# Replacements in an antibody Fv against USP19

The target is human ubiquitin carboxyl-terminal hydrolase 19 (USP19).

Target sequence: LAFVKNDSYEKGPDSVVVHVYVKEICRDTSRVLFREQDFTLIFQTRDGNFLRLHPGCGPHTTFRWQVKLRNLIEPEQCTFCFTASRIDICLRKRQSQRWGGLE

Starting Fv, numbered sequentially along each chain: VH: QVQLVQSGAEVKKPGSSVKVSCKASGGTFESYAISWVRQAPGQGLEWMGGIIPIFGTANYAQKFQGRVTITADKSTSTAYMELSSLRSEDTAVYYCARTYEFGDSEYYFDYWGQGTTVTVSS VL: QSVLTQPPSASGTPGQRVTISCSGSSSNIGSNYVNWYQQLPGTAPKLLIYSNNQRPSGVPDRFSGSKSGTSASLAISGLQSEDEADYYCAAWDDSLSGYVFGGGIKLTVL

The two are predicted to dock like this:
Amino acid sequence: LAFVKNDSYEKGPDSVVVHVYVKEICRDTSRVLFREQDFTLIFQTRDGNFLRLHPGCGPHTTFRWQVKLRNLIEPEQCTFCFTASRIDICLRKRQSQRWGGLE
Amino acid sequence: QVQLVQSGAEVKKPGSSVKVSCKASGGTFESYAISWVRQAPGQGLEWMGGIIPIFGTANYAQKFQGRVTITADKSTSTAYMELSSLRSEDTAVYYCARTYEFGDSEYYFDYWGQGTTVTVSS
Amino acid sequence: QSVLTQPPSASGTPGQRVTISCSGSSSNIGSNYVNWYQQLPGTAPKLLIYSNNQRPSGVPDRFSGSKSGTSASLAISGLQSEDEADYYCAAWDDSLSGYVFGGGIKLTVL
């Protein structure tokens, strides 16, 4: 499992946005899996700053980051997007209520 | 709601090939694998292999290596299974199933297609 | 013969608790999560239990799974007539590099 810099915030009553600060994600080998109370980011990256924090790893290393969520989500309505500078994950809450935290 | 819709029933002669399609809708196709599982009449379930569409790589059960080809088309959210050199014992219902795969230990099928009957007869 | 061993049949009466067993080895159940599938007559299989003991949304809590060593069990409490089906255990097998199913067990509700 990888250590990644991240933050999150609640976007309206129905969503949580998670930002993962890793650059140069390899889109052809990276994905996010969602279940009712967790998500798993699976990725490869060429981000030199990230790779220096993980000795023995390189651009072909597969990294994994799983988060156990505070509340339930609707897995099939969750989305993710890889950008030049980070990974954006949008979680759709099952119940429209404030979480007060990601985990 | 995740839905997997398979192509229709096939009647084939021994020695030929069959290609079954599996179109996914109502969820995030790119993140999950698609597996193929068959069931001969009156028999149990048998895993044939699967593919992770975003990676384009397939793995196959040893029994089917060399006869089965599993592919995916991300643009249409459709997976395909082609079985060649058909024999009468390949008569079965063929299911596609969306697969949650994480690491070596978590591997299971959370949504299944309706099944495609393939009959191989002379 | 299936890599995972299940008895071919079991029976019970409405309201009873039944336990369905599944026996494997260190290369499958001993090392990997066990999953259970229910197949009603004439239909596709349905995920009943994943990761040893987790129920997907929509599966009643009278279904429960457990694992000990190289064996797994599916328990059904408060048995109902609609529980009459075939039940398959399954797991990834490290030695075969493949997913393996039990032979299935036909549960009859009397």

All structures and outcomes here are model predictions, and none comes from an experiment.

## Mutant 1: heavy E106I, light S51E

Heavy E106 forms a salt bridge with target R35, which light S51 only grazes. The mutant is predicted to bind far worse, so the starting design remains the template for further replacements.

No reliable pose emerges. Isoleucine cannot pair with the arginine's charge, a plausible cause, although the two replacements are not separated.

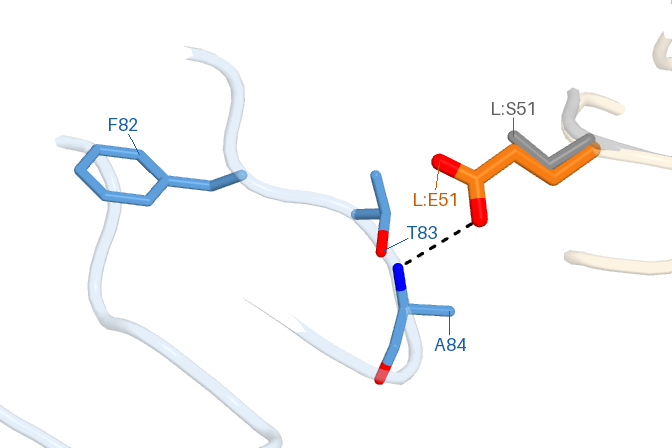
Light S51E near target F82, T83 and A84, with the old binder laid onto the new pose (old side chain gray, new orange, target residues blue). The close-ups each come from a single predicted structure, whose polar contacts are dashed; some don't hold up in repeat predictions, and the text doesn't count them.

## Mutant 2: heavy I54M, light S57R

Heavy I54 rests against target R31, and light S57 makes a backbone hydrogen bond to target E36. Predicted binding is essentially unchanged, and the template stays.

Both contacts survive. Light R57 adds a salt bridge to target E74 but also lies against target R94, where repulsion may offset the gain.

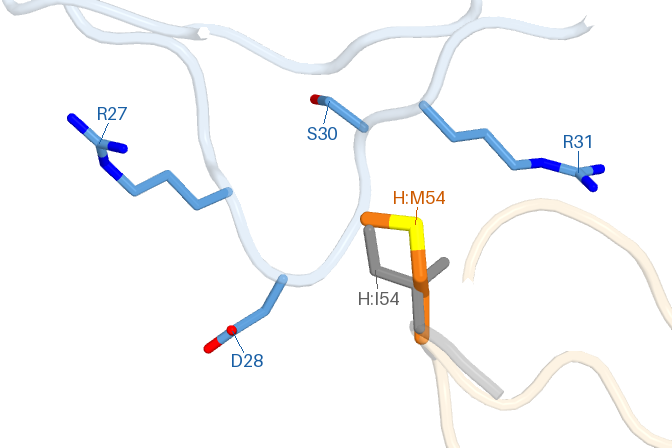
Heavy I54M beside target R27, D28, S30 and R31.

## Mutant 3: heavy T28Y, I54Y, F55W, F102Y

Heavy T28 skims target E76, heavy I54 and F55 share target R31, and the latter also meets target T29. Heavy F102 covers target T40, R64 and Q66. This mutant probably comes out behind in the prediction and is dropped.

Heavy Y28 and Y54 hydrogen-bond to the backbone of target F80 and S30, respectively. Heavy W55 touches only target T29, while heavy Y102 keeps its neighbors. These contacts reveal no clear culprit.

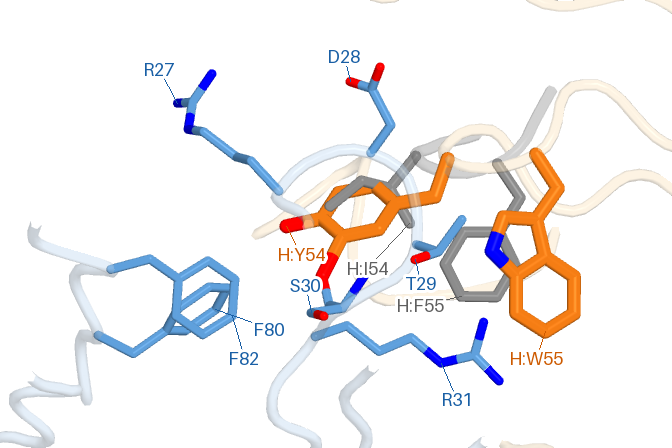
Heavy I54Y and F55W with target R27 through R31, F80 and F82.

## Mutant 4: heavy F55W, light S57R

Heavy F55 lies on target T29 and R31, and light S57 has its backbone hydrogen bond to target E36. Predicted binding is stronger, and both replacements enter the template.

Heavy W55 keeps those neighbors, reaches target I42 and hydrogen-bonds to the backbone of target T29. Light R57 pairs with target E74 and leans on target E36 and R94. Tryptophan's larger ring and NH donor may help, provided it sits suitably: mutant 3 lacks that hydrogen bond. Neither replacement is tested alone.

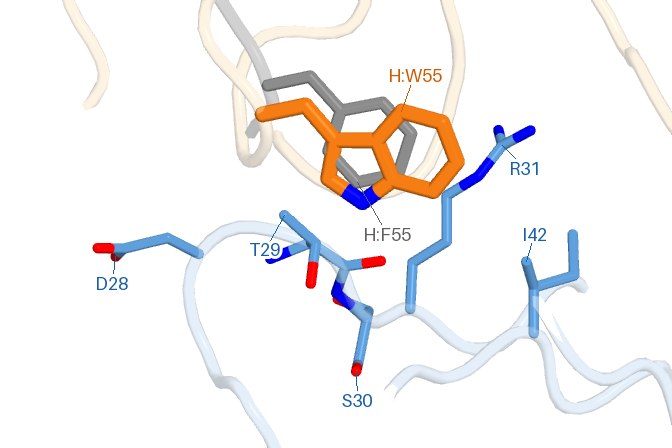
Heavy F55W among target D28, T29, S30, R31 and I42.

## Mutant 5: heavy G50R, F102Y, G103D, light S51D

Heavy G50 has no lasting target contact, and heavy F102 covers target T40, R64 and Q66. Heavy G103 brushes target R64, as light S51 does target R35. The mutant comes out slightly ahead in the prediction and becomes the template.

Light D51 forms a salt bridge with target R35. Heavy Y102 gains a backbone hydrogen bond to target R64 but leaves target Q66, while heavy R50 and D103 add no contacts. A salt bridge between heavy E101 and target R31 disappears. The new bonds may narrowly outweigh that loss, but no single replacement can be credited.

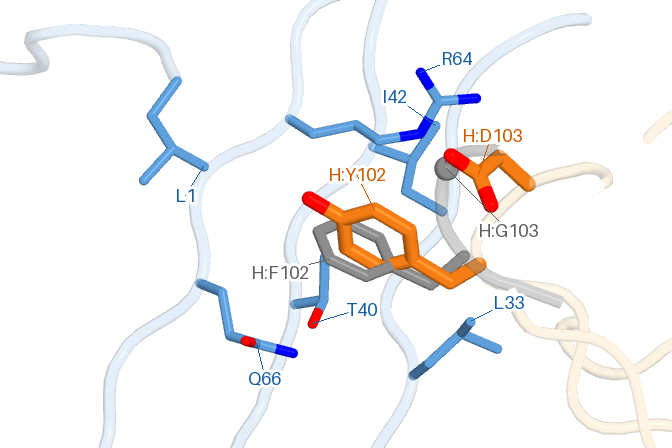
Heavy F102Y and G103D with target L33, T40, I42, R64 and Q66.

## Mutant 6: heavy G27Y, S31N

Heavy G27 hardly reaches target E76. Heavy S31 hydrogen-bonds to target R31 and the backbone of target V32, and touches target F80. The prediction comes out level, so neither replacement is kept.

Heavy Y27 stays marginal. Heavy N31 retains target R31 and F80 but loses the bond to target V32, which may suit serine's shorter side chain.

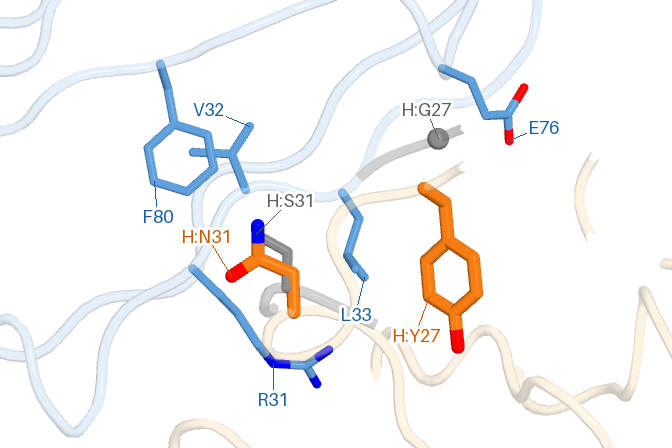
Heavy S31N and G27Y with target R31, V32, L33, E76 and F80.

## Mutant 7: heavy T28Y

Heavy T28 makes only glancing contact with target E76 and C78. Predicted binding holds steady, as does the template.

The tyrosine spreads over target F34, C78, T79 and F80, hydrogen-bonding to the backbone of target C78 and F80. The added contacts bring no evident benefit, perhaps because burying polar groups also has a cost.

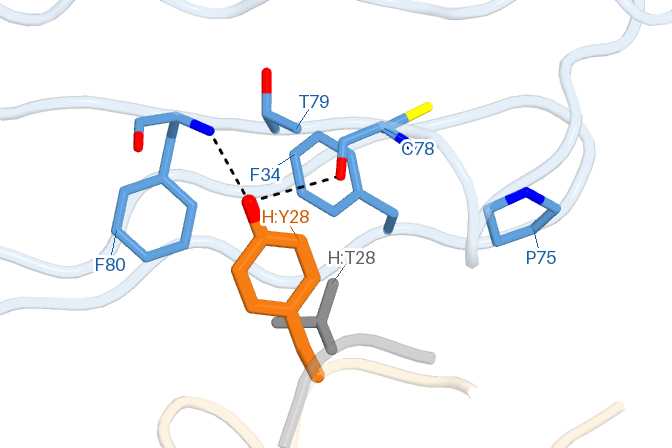
Heavy T28Y with target F34, P75, C78, T79 and F80.

## Mutant 8: heavy T28Y, D104S

Heavy T28 grazes target E76 and C78, while heavy D104 has no regular partner on the target. The mutant is predicted to bind about as well as the template and is set aside.

Heavy Y28 covers the same patch as in mutant 7, now bonding to the backbone of target C78 and T79. Heavy S104 remains unengaged, which may be why it adds nothing.

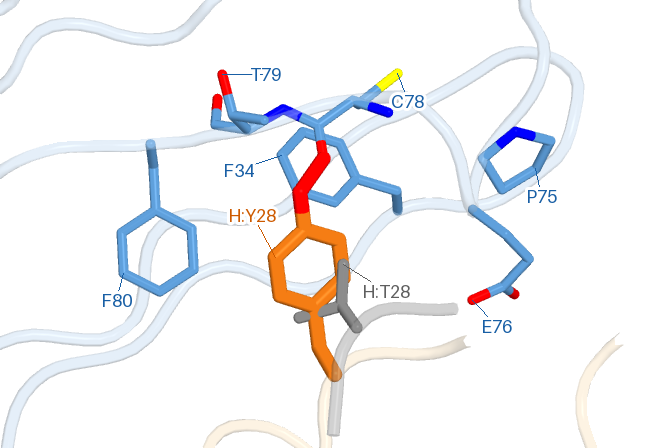
Heavy T28Y beside target F34, E76, C78, T79 and F80.

## Mutant 9: light D51W

Light D51 holds a salt bridge with target R35. With tryptophan, predicted binding is far weaker, and the aspartate stays.

The complex has no dependable pose. Lost charge pairing may contribute, but serine is tolerated here in earlier templates, so the ring's bulk probably matters too.

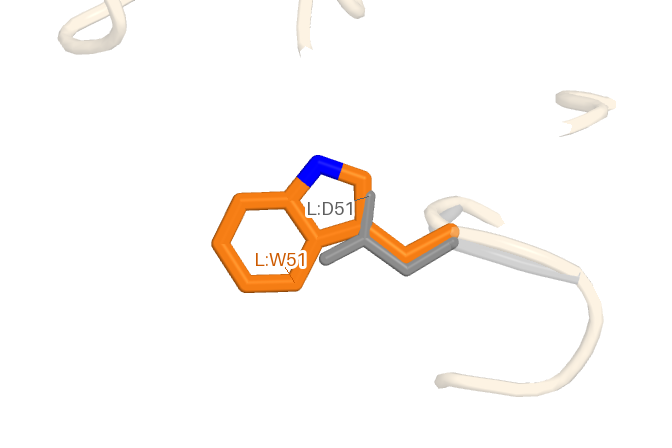
Light D51W, with the old binder laid onto the new pose and no target residue near enough to draw.

## Mutant 10: heavy G27Y

Heavy G27 sits at the fringe of target E76. The mutant is predicted to bind better, and heavy Y27 joins the template.

The tyrosine itself still scarcely touches that glutamate, so its contacts do not explain the gain. Heavy I54 shifts from target R31 to D28, and heavy Y102 regains target Q66, suggesting an indirect effect on loop shape or seating. Comparison with mutant 6 suggests that heavy S31N cancels the benefit there.

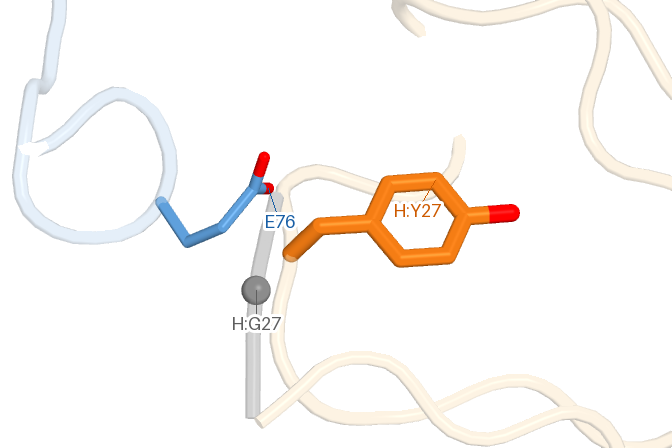
Heavy G27Y near target E76.

## Mutant 11: heavy D104S

Heavy D104 makes no persistent contact with the target. The prediction shows little difference, and the template is retained.

Serine finds no partner either, consistent with a position that contributes little to the interface.

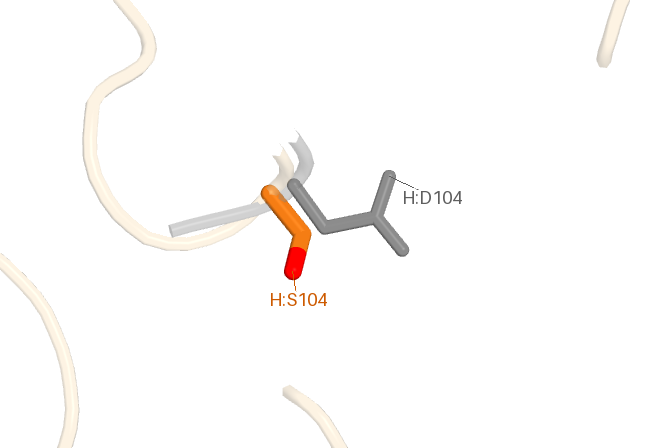
Heavy D104S, with no target residue close enough to show.

## Mutant 12: heavy T28Y, light Q54E

In this template heavy T28 rests on target F80, while light Q54 has no stable target contact. The mutant ties in the prediction and is not carried forward.

Heavy Y28 adds target T79 and a hydrogen bond to the backbone of target F80, and light E54 stays free. Among other shifts, heavy Y27 settles against target E76, heavy Y32 leaves target L33, and heavy W55 loses its bond to target T29. Gains and losses may cancel.

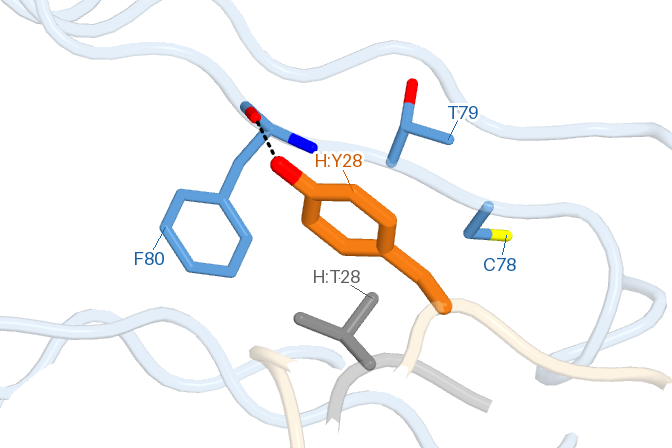
Heavy T28Y with target C78, T79 and F80.

## Mutant 13: heavy T28Y, S31D, R50G

Heavy T28 touches target F80, heavy S31 hydrogen-bonds to target R31 and V32, and heavy R50 has no consistent target partner. This combination falls far behind in the prediction, leaving the template in place.

No trustworthy pose is available. Heavy T28Y is tolerated elsewhere, so suspicion falls on the other replacements or the combination. Aspartate may disrupt the serine's bonding, or glycine may remove internal support for the loops.

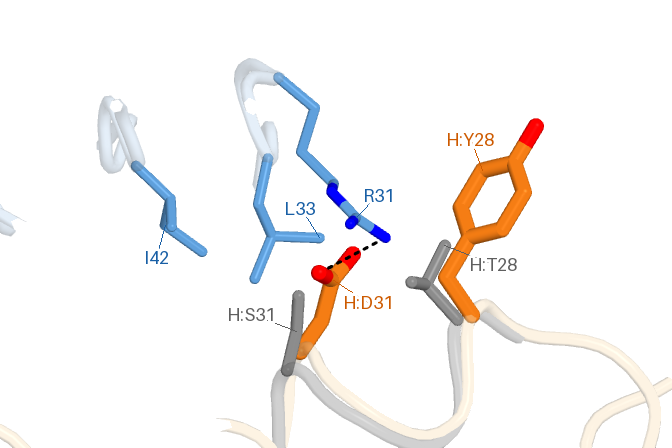
Heavy S31D and T28Y near target R31, L33 and I42, with the old binder laid onto the new pose.

## Mutant 14: heavy T28Y

Heavy T28, which lies against target F80, is now replaced alone beside heavy Y27. Predicted binding is probably weaker, so threonine stays.

Heavy Y28 touches target T79 and F80 without hydrogen-bonding. Heavy W55 reaches target I42 and T62, but heavy I52 loses target R31. The ring may shift the binder's seating, though the contacts give no clear cause.

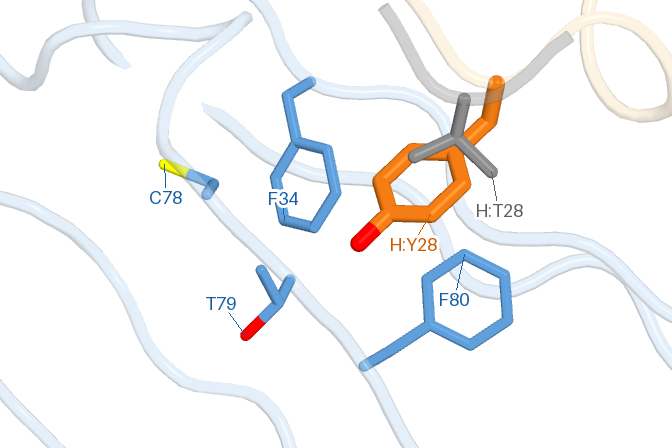
Heavy T28Y near target F34, C78, T79 and F80.

## Mutant 15: heavy T28Y, S31N

Heavy T28 meets target F80, and heavy S31 bonds to target R31 and V32. The pair leaves predicted binding about the same and is not adopted.

Heavy Y28 touches only target T79. Heavy N31 keeps the backbone bond to target R31 and reaches target F80, but loses target V32. Contacts seem merely redistributed, and comparison with mutant 14 suggests that asparagine is not always a penalty.

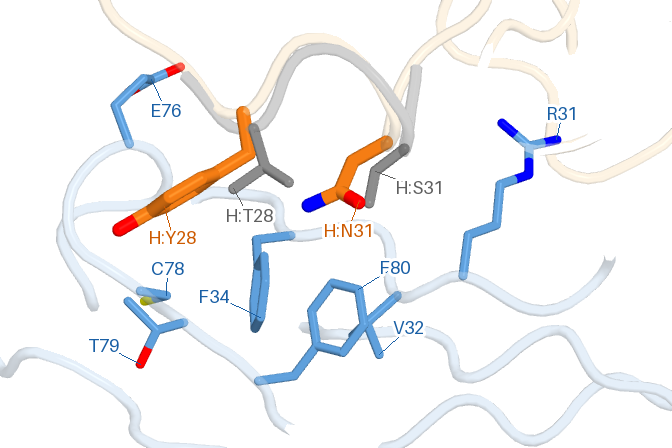
Heavy S31N and T28Y with target R31, V32, F34, T79 and F80.

## The final design and what USP19 wants

The best design is mutant 10, carrying heavy G27Y, G50R, F55W, F102Y and G103D with light S51D and S57R. It is predicted to bind far better than the start, with moderate confidence in the modelled interface.

Final sequence: VH: QVQLVQSGAEVKKPGSSVKVSCKASGYTFESYAISWVRQAPGQGLEWMGRIIPIWGTANYAQKFQGRVTITADKSTSTAYMELSSLRSEDTAVYYCARTYEYDDSEYYFDYWGQGTTVTVSS VL: QSVLTQPPSASGTPGQRVTISCSGSSSNIGSNYVNWYQQLPGTAPKLLIYDNNQRPRGVPDRFSGSKSGTSASLAISGLQSEDEADYYCAAWDDSLSGYVFGGGIKLTVL

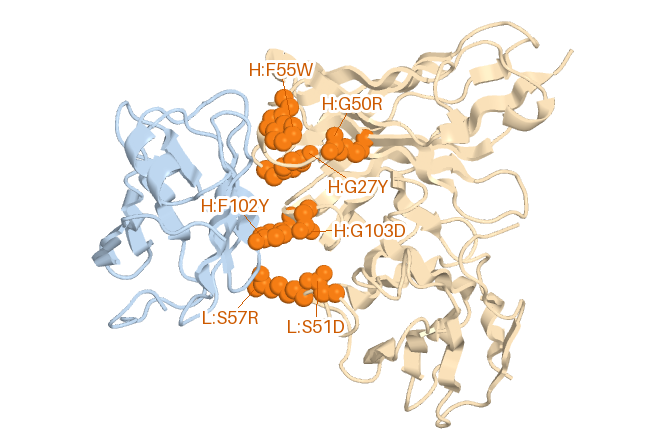
The final complex, with the target pale blue, the binder pale orange and side chains that differ from the start as orange spheres.

The predictions favor complementary charges: acidic heavy E106 and light D51 at target R35, supported by heavy Y100 and Y108, and basic heavy R98 and light R57 at target E76 and E74, respectively.

They also favor aromatics that combine packing with hydrogen bonding: heavy W55 at target T29, heavy Y32 at target L33 and F34, and heavy Y102 across target T40, R64 and Q66. Small, polar heavy S31 suits the target strand at R31 and V32, with heavy I52 and I54 packing nearby. Tyrosine at heavy 27 helps, apparently indirectly.

The predictions argue against bulk at light 51 and, less certainly, against removing the charge of heavy E106 or combining heavy S31D with R50G. They give no reason to enlarge heavy T28 to tyrosine, whose extra contacts never come with stronger predicted binding.